Side-chain replacements in a minibinder against the Paenibacillus UPF0102 protein

The target, UPF0102 protein DFQ01_103282, has the sequence: MIRPKRSRIETGRLGEEAAAAYLATAGYRILSRNWRCKAGEMDIAAEHNGTLVIVEVRTRTLGSSSAFGMAVESIDARKAYKVRLVAEAYIQSNKLYNMPVRCDAITVTLAQDGTAADITQLQGVF

The starting design is a 66-residue minibinder: QRFRREVIDLGAMDEAEIIEELARSRRRVRRAAASARSTPAQIDFLMGQARIIRHKLRAVQKALRQ

Structure prediction before any mutation:
């Protein structure tokens, strides 16, 4: 098995940084990153046009030859429920009452040098 | 910005639009699977995107049956 040159932790960090920068450039206000509570964790919390947007980031490196692929949790009904619980905890903790909530997935493909080569935003995944 | 970007607003799509988006996503998986340059990681990544769209489609279909 050929493993990626960059660690999974570093790849994830670079991907989250790229996603946050992309969102900021697209007019989102980044509120929090890697926020944790008893119900779970979220990668990015942002505000856009009065909506709280919870973002899950998935990252890969272009040209990776790993046979295992990325160890990214699938989005399904159970994940959707957890994301809602985390969003509600976030709202309470930050007093963001009555904000509509949206959940997005951002997939990032990094070049070998760590720069973003592709960003795809899937809005309203839950 | 020197990267390719795409925004897909699944929340704004009706069932037919999500069906078309899922078909488009599956074509990307098929093209990657047929290419000698694709790695298993790239194929798995594209399959993950297709699963996200399929999950959304199922949720919309369930809501329509109520």
């Amino acid at each position: 098995m050929i493993r990626p040159k960059r660690s999974r932790i570093e790849t994830g960090r670079l991907g989250e940084e790229a996603a946050a920068a992309y969102l900021a450039t697209a007019g989102y206000r980044i509120l929090s990153r890697n926020w944790r509570c008893k119900a779970g964790e979220m990668d990015i919390a942002a505000e856009h046009n009065g909506t709280l947007v919870i973002v899950e980031v998935r990252t890969r490196t272009l040209g990776s030859s790993s046979a295992f692929g990325m160890a990214v949790e699938s989005i399904d009904a159970r994940k959707a429920y957890k994301v809602r619980l985390v969003a509600e905890a976030y709202i309470q903790s930050n007093k963001l009452y009555n904000m509509p909530v949206r959940c997005d997935a951002i997939t990032v493909t990094l070049a070998q040098d760590g720069t973003a080569a592709d960003i795809t935003q899937l809005q309203g995944v839950f | 910005q020197r990267f390719r970007r795409e925004v897909i607003d699944l929340g704004a799509m009706d069932e037919a639009e999500i069906i078309e988006e899922l078909a488009r996503s599956r074509r990307r998986v098929r093209r990657a699977a047929a290419s000698a340059r694709s790695t298993p990681a790239q194929i798995d990544f594209l399959m993950g995107q297709a699963r996200i769209i399929r999950h959304k489609l199922r949720a919309v279909q369930k809501a329509l049956r109520q």

The binder's first strand pairs with the target strand running from Ala117 to Gln123. Its second helix lies across target Arg58, Thr107 and Leu122 and reaches the loop holding Ile75. All structures and effects described here come from computational prediction of the interface, not from measurement. Each step alters the parent sequence, the best design so far, and is compared with it. Replacements are always in the binder.

The first step combines Phe45→Tyr and Gly48→Glu in the helix. Phe45 rests on target Arg58, Thr59, Arg60, Met70 and Thr107, while Gly48 has no stable partner. The pair is predicted to improve binding and is carried forward. Tyr45 hydrogen-bonds to target Thr107 and lies against Val108, Thr109 and Asp118, and Glu48 forms a salt bridge with target Arg58. The added hydroxyl and the complementary charge may both contribute.

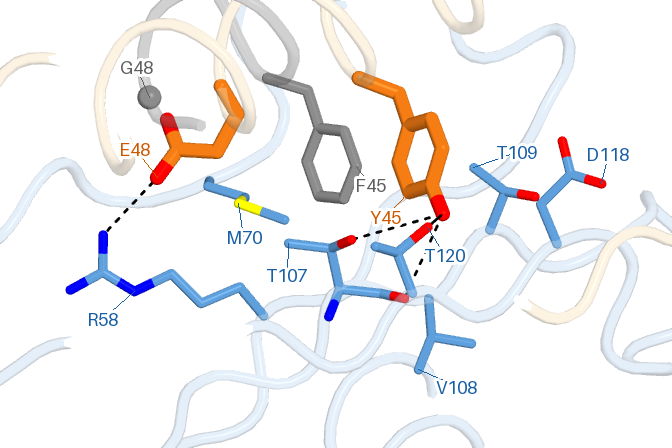
Phe45→Tyr and Gly48→Glu near target Arg58, Thr107 and Asp118, with old side chains gray, new ones orange and target residues blue. Only one of the repeated predictions is pictured each time, with dashes for its possible hydrogen bonds; some don't hold up in repeat predictions, and the text doesn't count them.

Step 2 makes Arg5→Thr and Asp9→Asn in the strand. Arg5 touches target Tyr22 and Ile119 and hydrogen-bonds to the Ala117 backbone; Asp9 leans on target Gln123. The variant ranks far lower. Thr5 keeps only Tyr22, while Asn9 still meets Gln123. Either the lost contacts or the altered charges could matter.

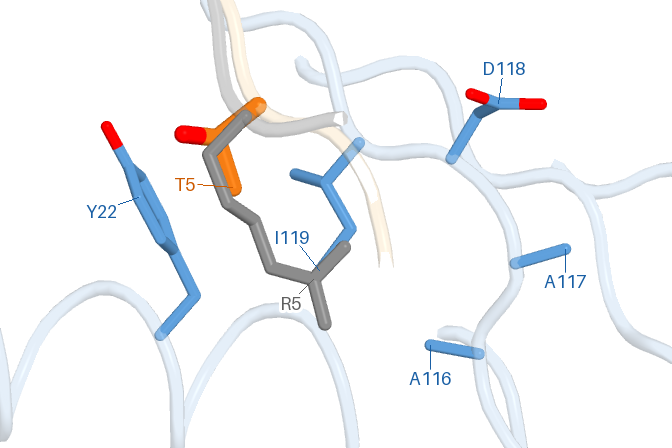
Arg5→Thr beside target Tyr22, Ala117 and Ile119.

In step 3, Leu10→Ser accompanies Glu48→Phe. Leu10, just past the strand, covers target Leu122 and makes a backbone hydrogen bond with Gln123; Glu48 pairs with target Arg58. The modelled interaction gets much weaker, and the binder can no longer be placed reliably. Giving up a hydrophobic contact and a salt bridge together is a plausible cause.

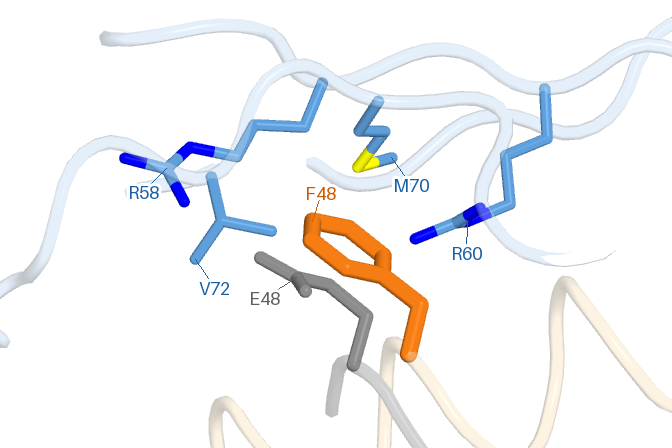
Glu48→Phe, superposed on the parent's pose, near target Arg58, Arg60 and Met70.

Step 4 introduces Glu6→Ala and Val7→Ile. Glu6 bonds through its backbone to target Ile119 and Gln121 and touches Thr120, and Val7 contacts target Gln123. This design ranks far worse, with no dependable binding geometry. Alanine favors strands only weakly and isoleucine adds bulk, but the contacts do not identify a cause.

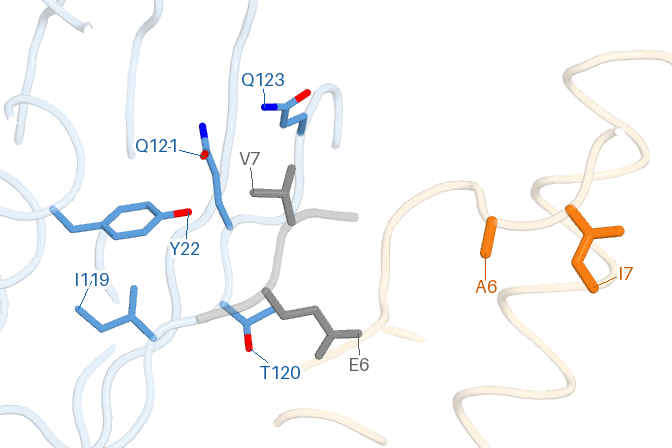
Glu6→Ala and Val7→Ile, superposed on the parent's pose, along target Ile119 to Gln123.

Step 5 is Glu48→Arg alone, at the salt bridge with target Arg58. It is predicted to impair binding severely, and the placement becomes uncertain. A positive charge facing Arg58, with Arg60 nearby, probably turns attraction into repulsion.

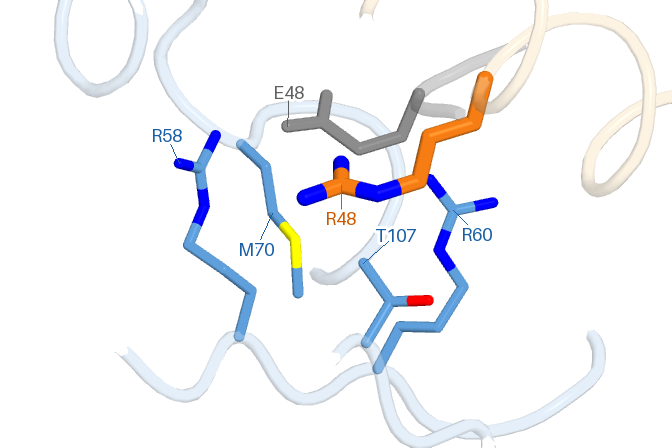
Glu48→Arg near target Arg58 and Arg60.

Val7→His and Lys56→Ala make up step 6. Val7 sits against target Gln123, while Lys56, in the helix, hydrogen-bonds to the target's Gly124 backbone and lies on Val125. The ranking falls sharply, and the model settles on no clear arrangement. Alanine cannot supply lysine's bond or reach, and histidine may suit the strand less than valine.

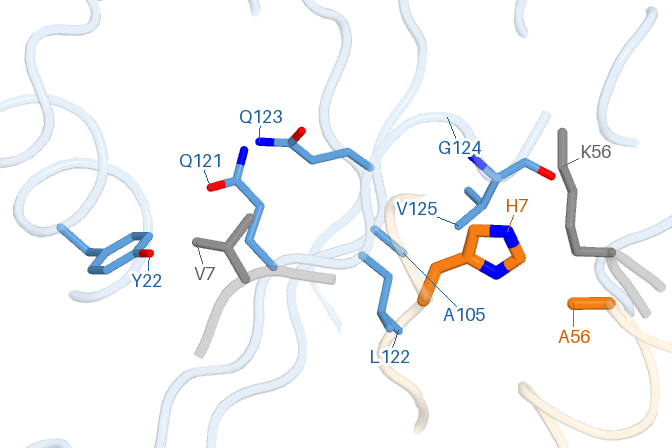
Val7→His and Lys56→Ala, superposed on the parent's pose, near target Gln123, Gly124 and Val125.

Step 7 joins Asp9→Leu to Ala41→Phe. Asp9 contacts target Gln123, and Ala41, in the helix, only grazes target Arg60, Thr61, Gly63 and Ser64. The result ranks far lower and has no trustworthy docked position. A phenyl ring may crowd that target loop, although the loss of Asp9 could equally be responsible.

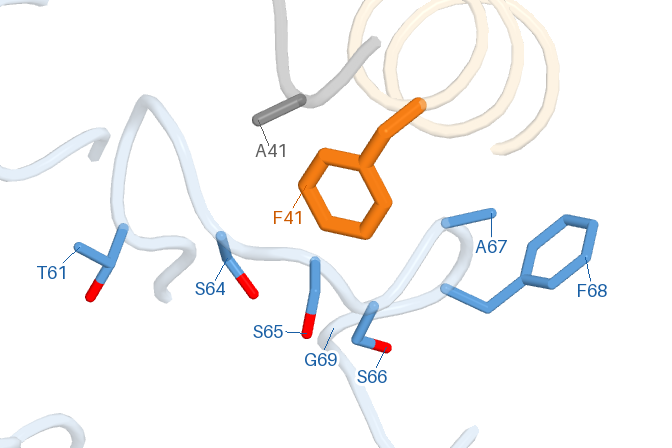
Ala41→Phe, superposed on the parent's pose, beside target Thr61 and Ser64 to Gly69.

Step 8 makes Ile8→Met and Tyr45→Asn. Ile8 lies on target Thr120 and Leu122, with backbone bonds to Gln121 and Gln123; Tyr45 spans target Thr107 to Thr109 and Asp118. Predicted binding is greatly impaired, leaving the binder's position in doubt. Asparagine is probably too short to cover tyrosine's surface, and methionine lacks the branching that favors a strand.

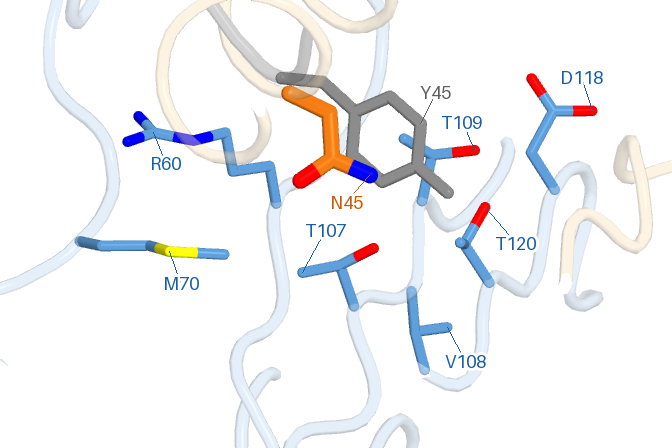
Tyr45→Asn, superposed on the parent's pose, near target Thr107, Thr109 and Asp118.

Step 9 pairs Phe3→Leu, in the loop before the strand, with His55→Phe in the helix. Phe3 touches target Ala116 and Ala117; His55 contacts target Ile75 and hydrogen-bonds to its backbone. The modelled interaction gets stronger, and this becomes the parent sequence. Leu3 extends its contacts to target Asp118 and Ile119, while Phe55 spreads over target Ile75, Asp76, Ala77, Ala80 and Val125. Broader packing at the two sites apparently outweighs the loss of the histidine's bond and of a salt bridge between binder Asp44 and target Arg60.

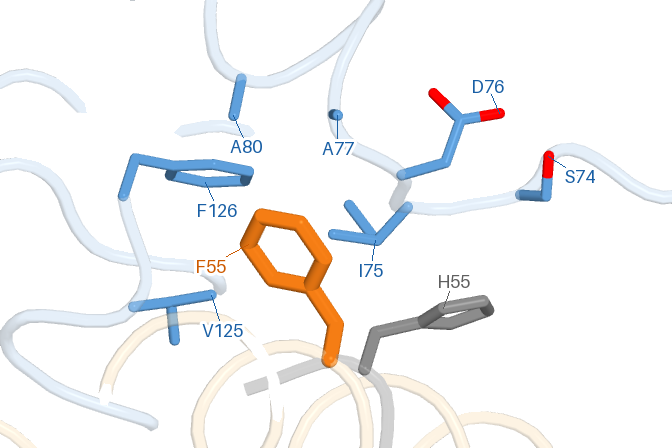
His55→Phe among target Ile75, Asp76, Ala77, Ala80 and Val125.

In step 10, Leu3→Phe and Phe55→Ile alter the residues lying on target Ala116 to Ile119 and on the patch around Ile75. The variant ranks far worse. Phe3 meets only Ala116 and Ala117, Ile55 holds no lasting contact, and binder Arg4 loses its salt bridge to target Asp118. Hydrophobicity alone seems insufficient at position 55, where a ring's reach may be needed, though the change at position 3 confounds this reading.

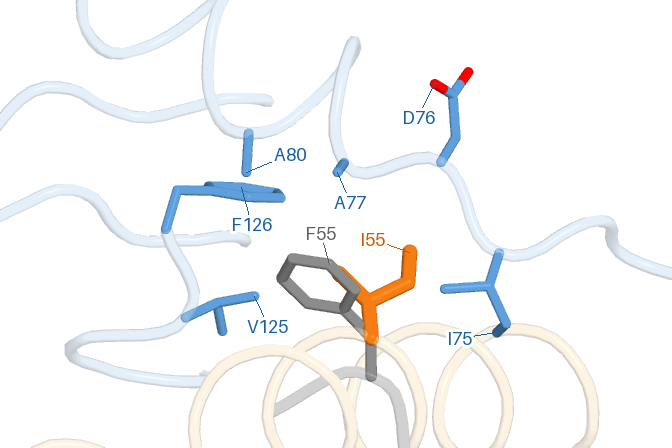
Phe55→Ile near target Ile75, Ala80 and Val125.

Step 11 brings Leu10→Tyr and Ile53→Leu. Leu10 rests on target Leu122, which Ile53 merely brushes from the helix. This pair ranks much lower. Tyr10 keeps leucine's contacts and adds target Val125, while Leu53 has no consistent partner. Elsewhere, binder Ile8 loses target Thr120, and binder Tyr45 loses its packing on target Thr107 and Thr109, suggesting a shift in how the binder sits.

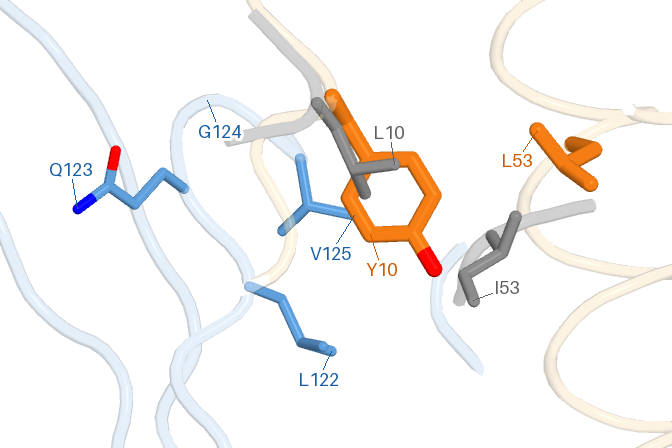
Leu10→Tyr and Ile53→Leu near target Leu122 and Val125.

Step 12 isolates Leu10→Tyr, again replacing the side chain over target Leu122. The modelled interaction is far weaker. The same Val125 contact appears and the same Ile8 and Tyr45 contacts vanish, so tyrosine suffices for the effect. Its bulk probably unseats the binder, making one local gain costly elsewhere.

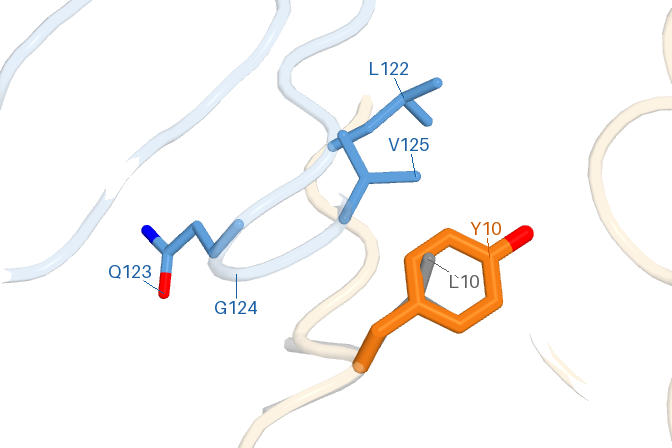
Leu10→Tyr beside target Leu122 to Val125.

Step 13 combines Val7→Tyr and Ile8→Met, where the parent's strand meets target Thr120 to Gln123. The design ranks far worse and yields no reliable complex. Removing adjacent β-branched residues may loosen the strand pairing, but neither replacement is tested alone.

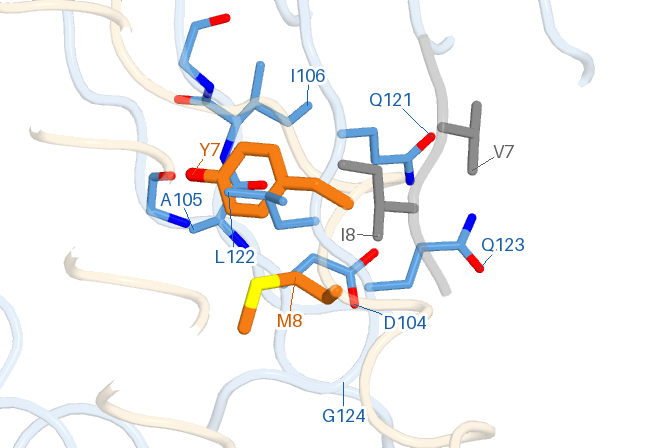
Val7→Tyr and Ile8→Met, superposed on the parent's pose, near target Gln121, Leu122 and Gln123.

Step 14 is Gln49→Asn, shortening a helix residue that touches and hydrogen-bonds to target Thr107 and Thr120. It is predicted to improve binding greatly and enters the parent sequence. Asn49 keeps both partners. Binder Glu48 now reaches target Thr107 and binder Ile53 reaches target Leu122, although binder Arg4 packs less against target Asp118. The shorter amide may let the helix settle closer while preserving its hydrogen bonds.

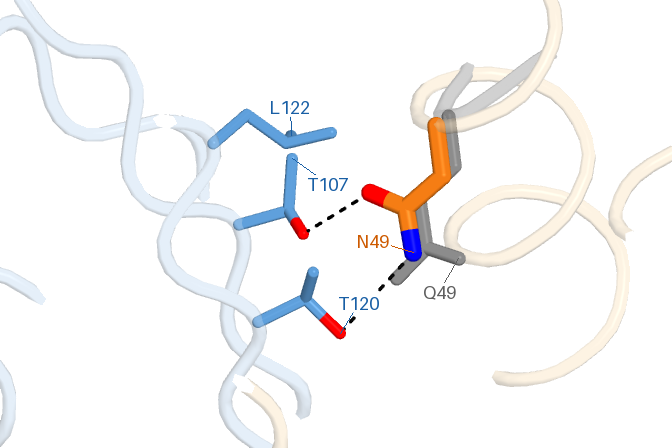
Gln49→Asn with target Thr107, Thr120 and Leu122.

Step 15 makes Glu6→His and Ala41→Ser. Glu6 pairs by its backbone with target Ile119 and Gln121, and Ala41 touches target Thr61. The ranking is essentially unchanged, so the parent stays. His6 keeps the pairing and contacts target Thr120, while Ser41 adds hydrogen bonds to the backbone of target Thr61 and Leu62. These may only repay the cost of displacing water.

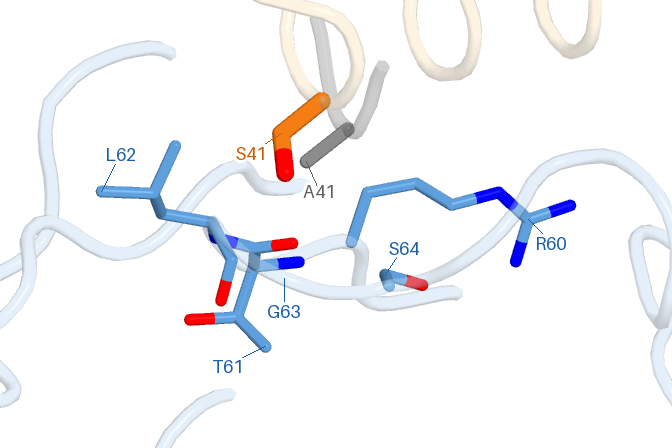
Ala41→Ser beside target Thr61 and Leu62.

In step 16, Tyr45→Lys comes with Phe55→His. Tyr45 covers target Thr107 to Thr109 and Asp118 and now hydrogen-bonds to Thr120; Phe55 occupies the Ile75 patch. The variant ranks lower. Lys45 keeps those partners, adds target Arg60 and Ile119, and forms a salt bridge with Asp118, but His55 retains only target Asp76. Lost packing at position 55 is a likely cause, though lysine's approach to Arg60 may also be unfavorable.

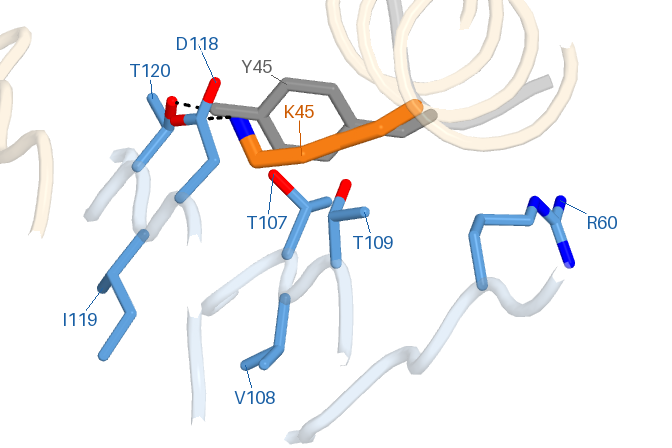
Tyr45→Lys among target Arg60, Thr107, Asp118 and Thr120.

Step 17 swaps charges through Arg5→Glu and Glu6→Arg. In this parent, Arg5 touches only target Tyr22, and Glu6 makes backbone bonds to target Ile119 and Gln121. Predicted binding stays about the same, and the parent is retained. Both new residues keep those contacts, while binder Glu48 slips off target Thr107. Main-chain pairing probably matters more here than either side chain, although the swap also preserves net charge.

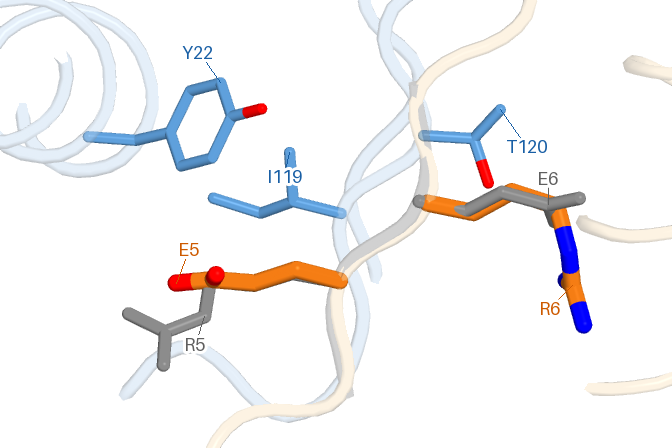
Arg5→Glu and Glu6→Arg near target Tyr22, Ile119 and Thr120.

The best design carries Phe3→Leu, Phe45→Tyr, Gly48→Glu, Gln49→Asn and His55→Phe. It ranks far higher than the start, and its interface is predicted with confidence. Its sequence is: QRLRREVIDLGAMDEAEIIEELARSRRRVRRAAASARSTPAQIDYLMENARIIRFKLRAVQKALRQ

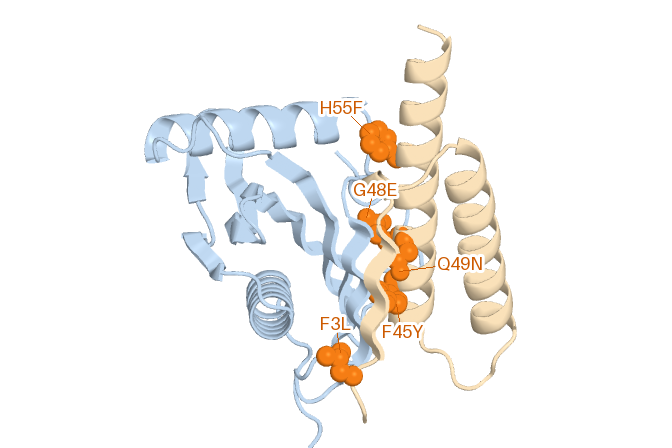
The final complex, with the target pale blue, the binder pale orange and side chains that differ from the start as orange spheres.

The predictions favor a binder that pairs a strand with target Ala117 to Gln123 and lays a closely fitted helix beside it. Along the strand and its flanks, they favor Leu3, β-branched Val7 and Ile8, and Leu10 over target Leu122, while positions 5 and 6 tolerate some variation. In the helix, they favor Tyr45 across target Thr107 to Thr109, an acid at 48 facing Arg58, a short amide at 49 bridging Thr107 and Thr120, and Phe55 on the Ile75 patch. Binder Ile52 and Lys56 complete the contacts around target Val125. The clearest things to avoid are arginine at 48 and tyrosine at 10, each predicted to impair binding on its own. Evidence from paired replacements also argues, less firmly, against bulk at 41, a short side chain at 45 or 56, isoleucine or histidine at 55, and changes at positions 7 to 9.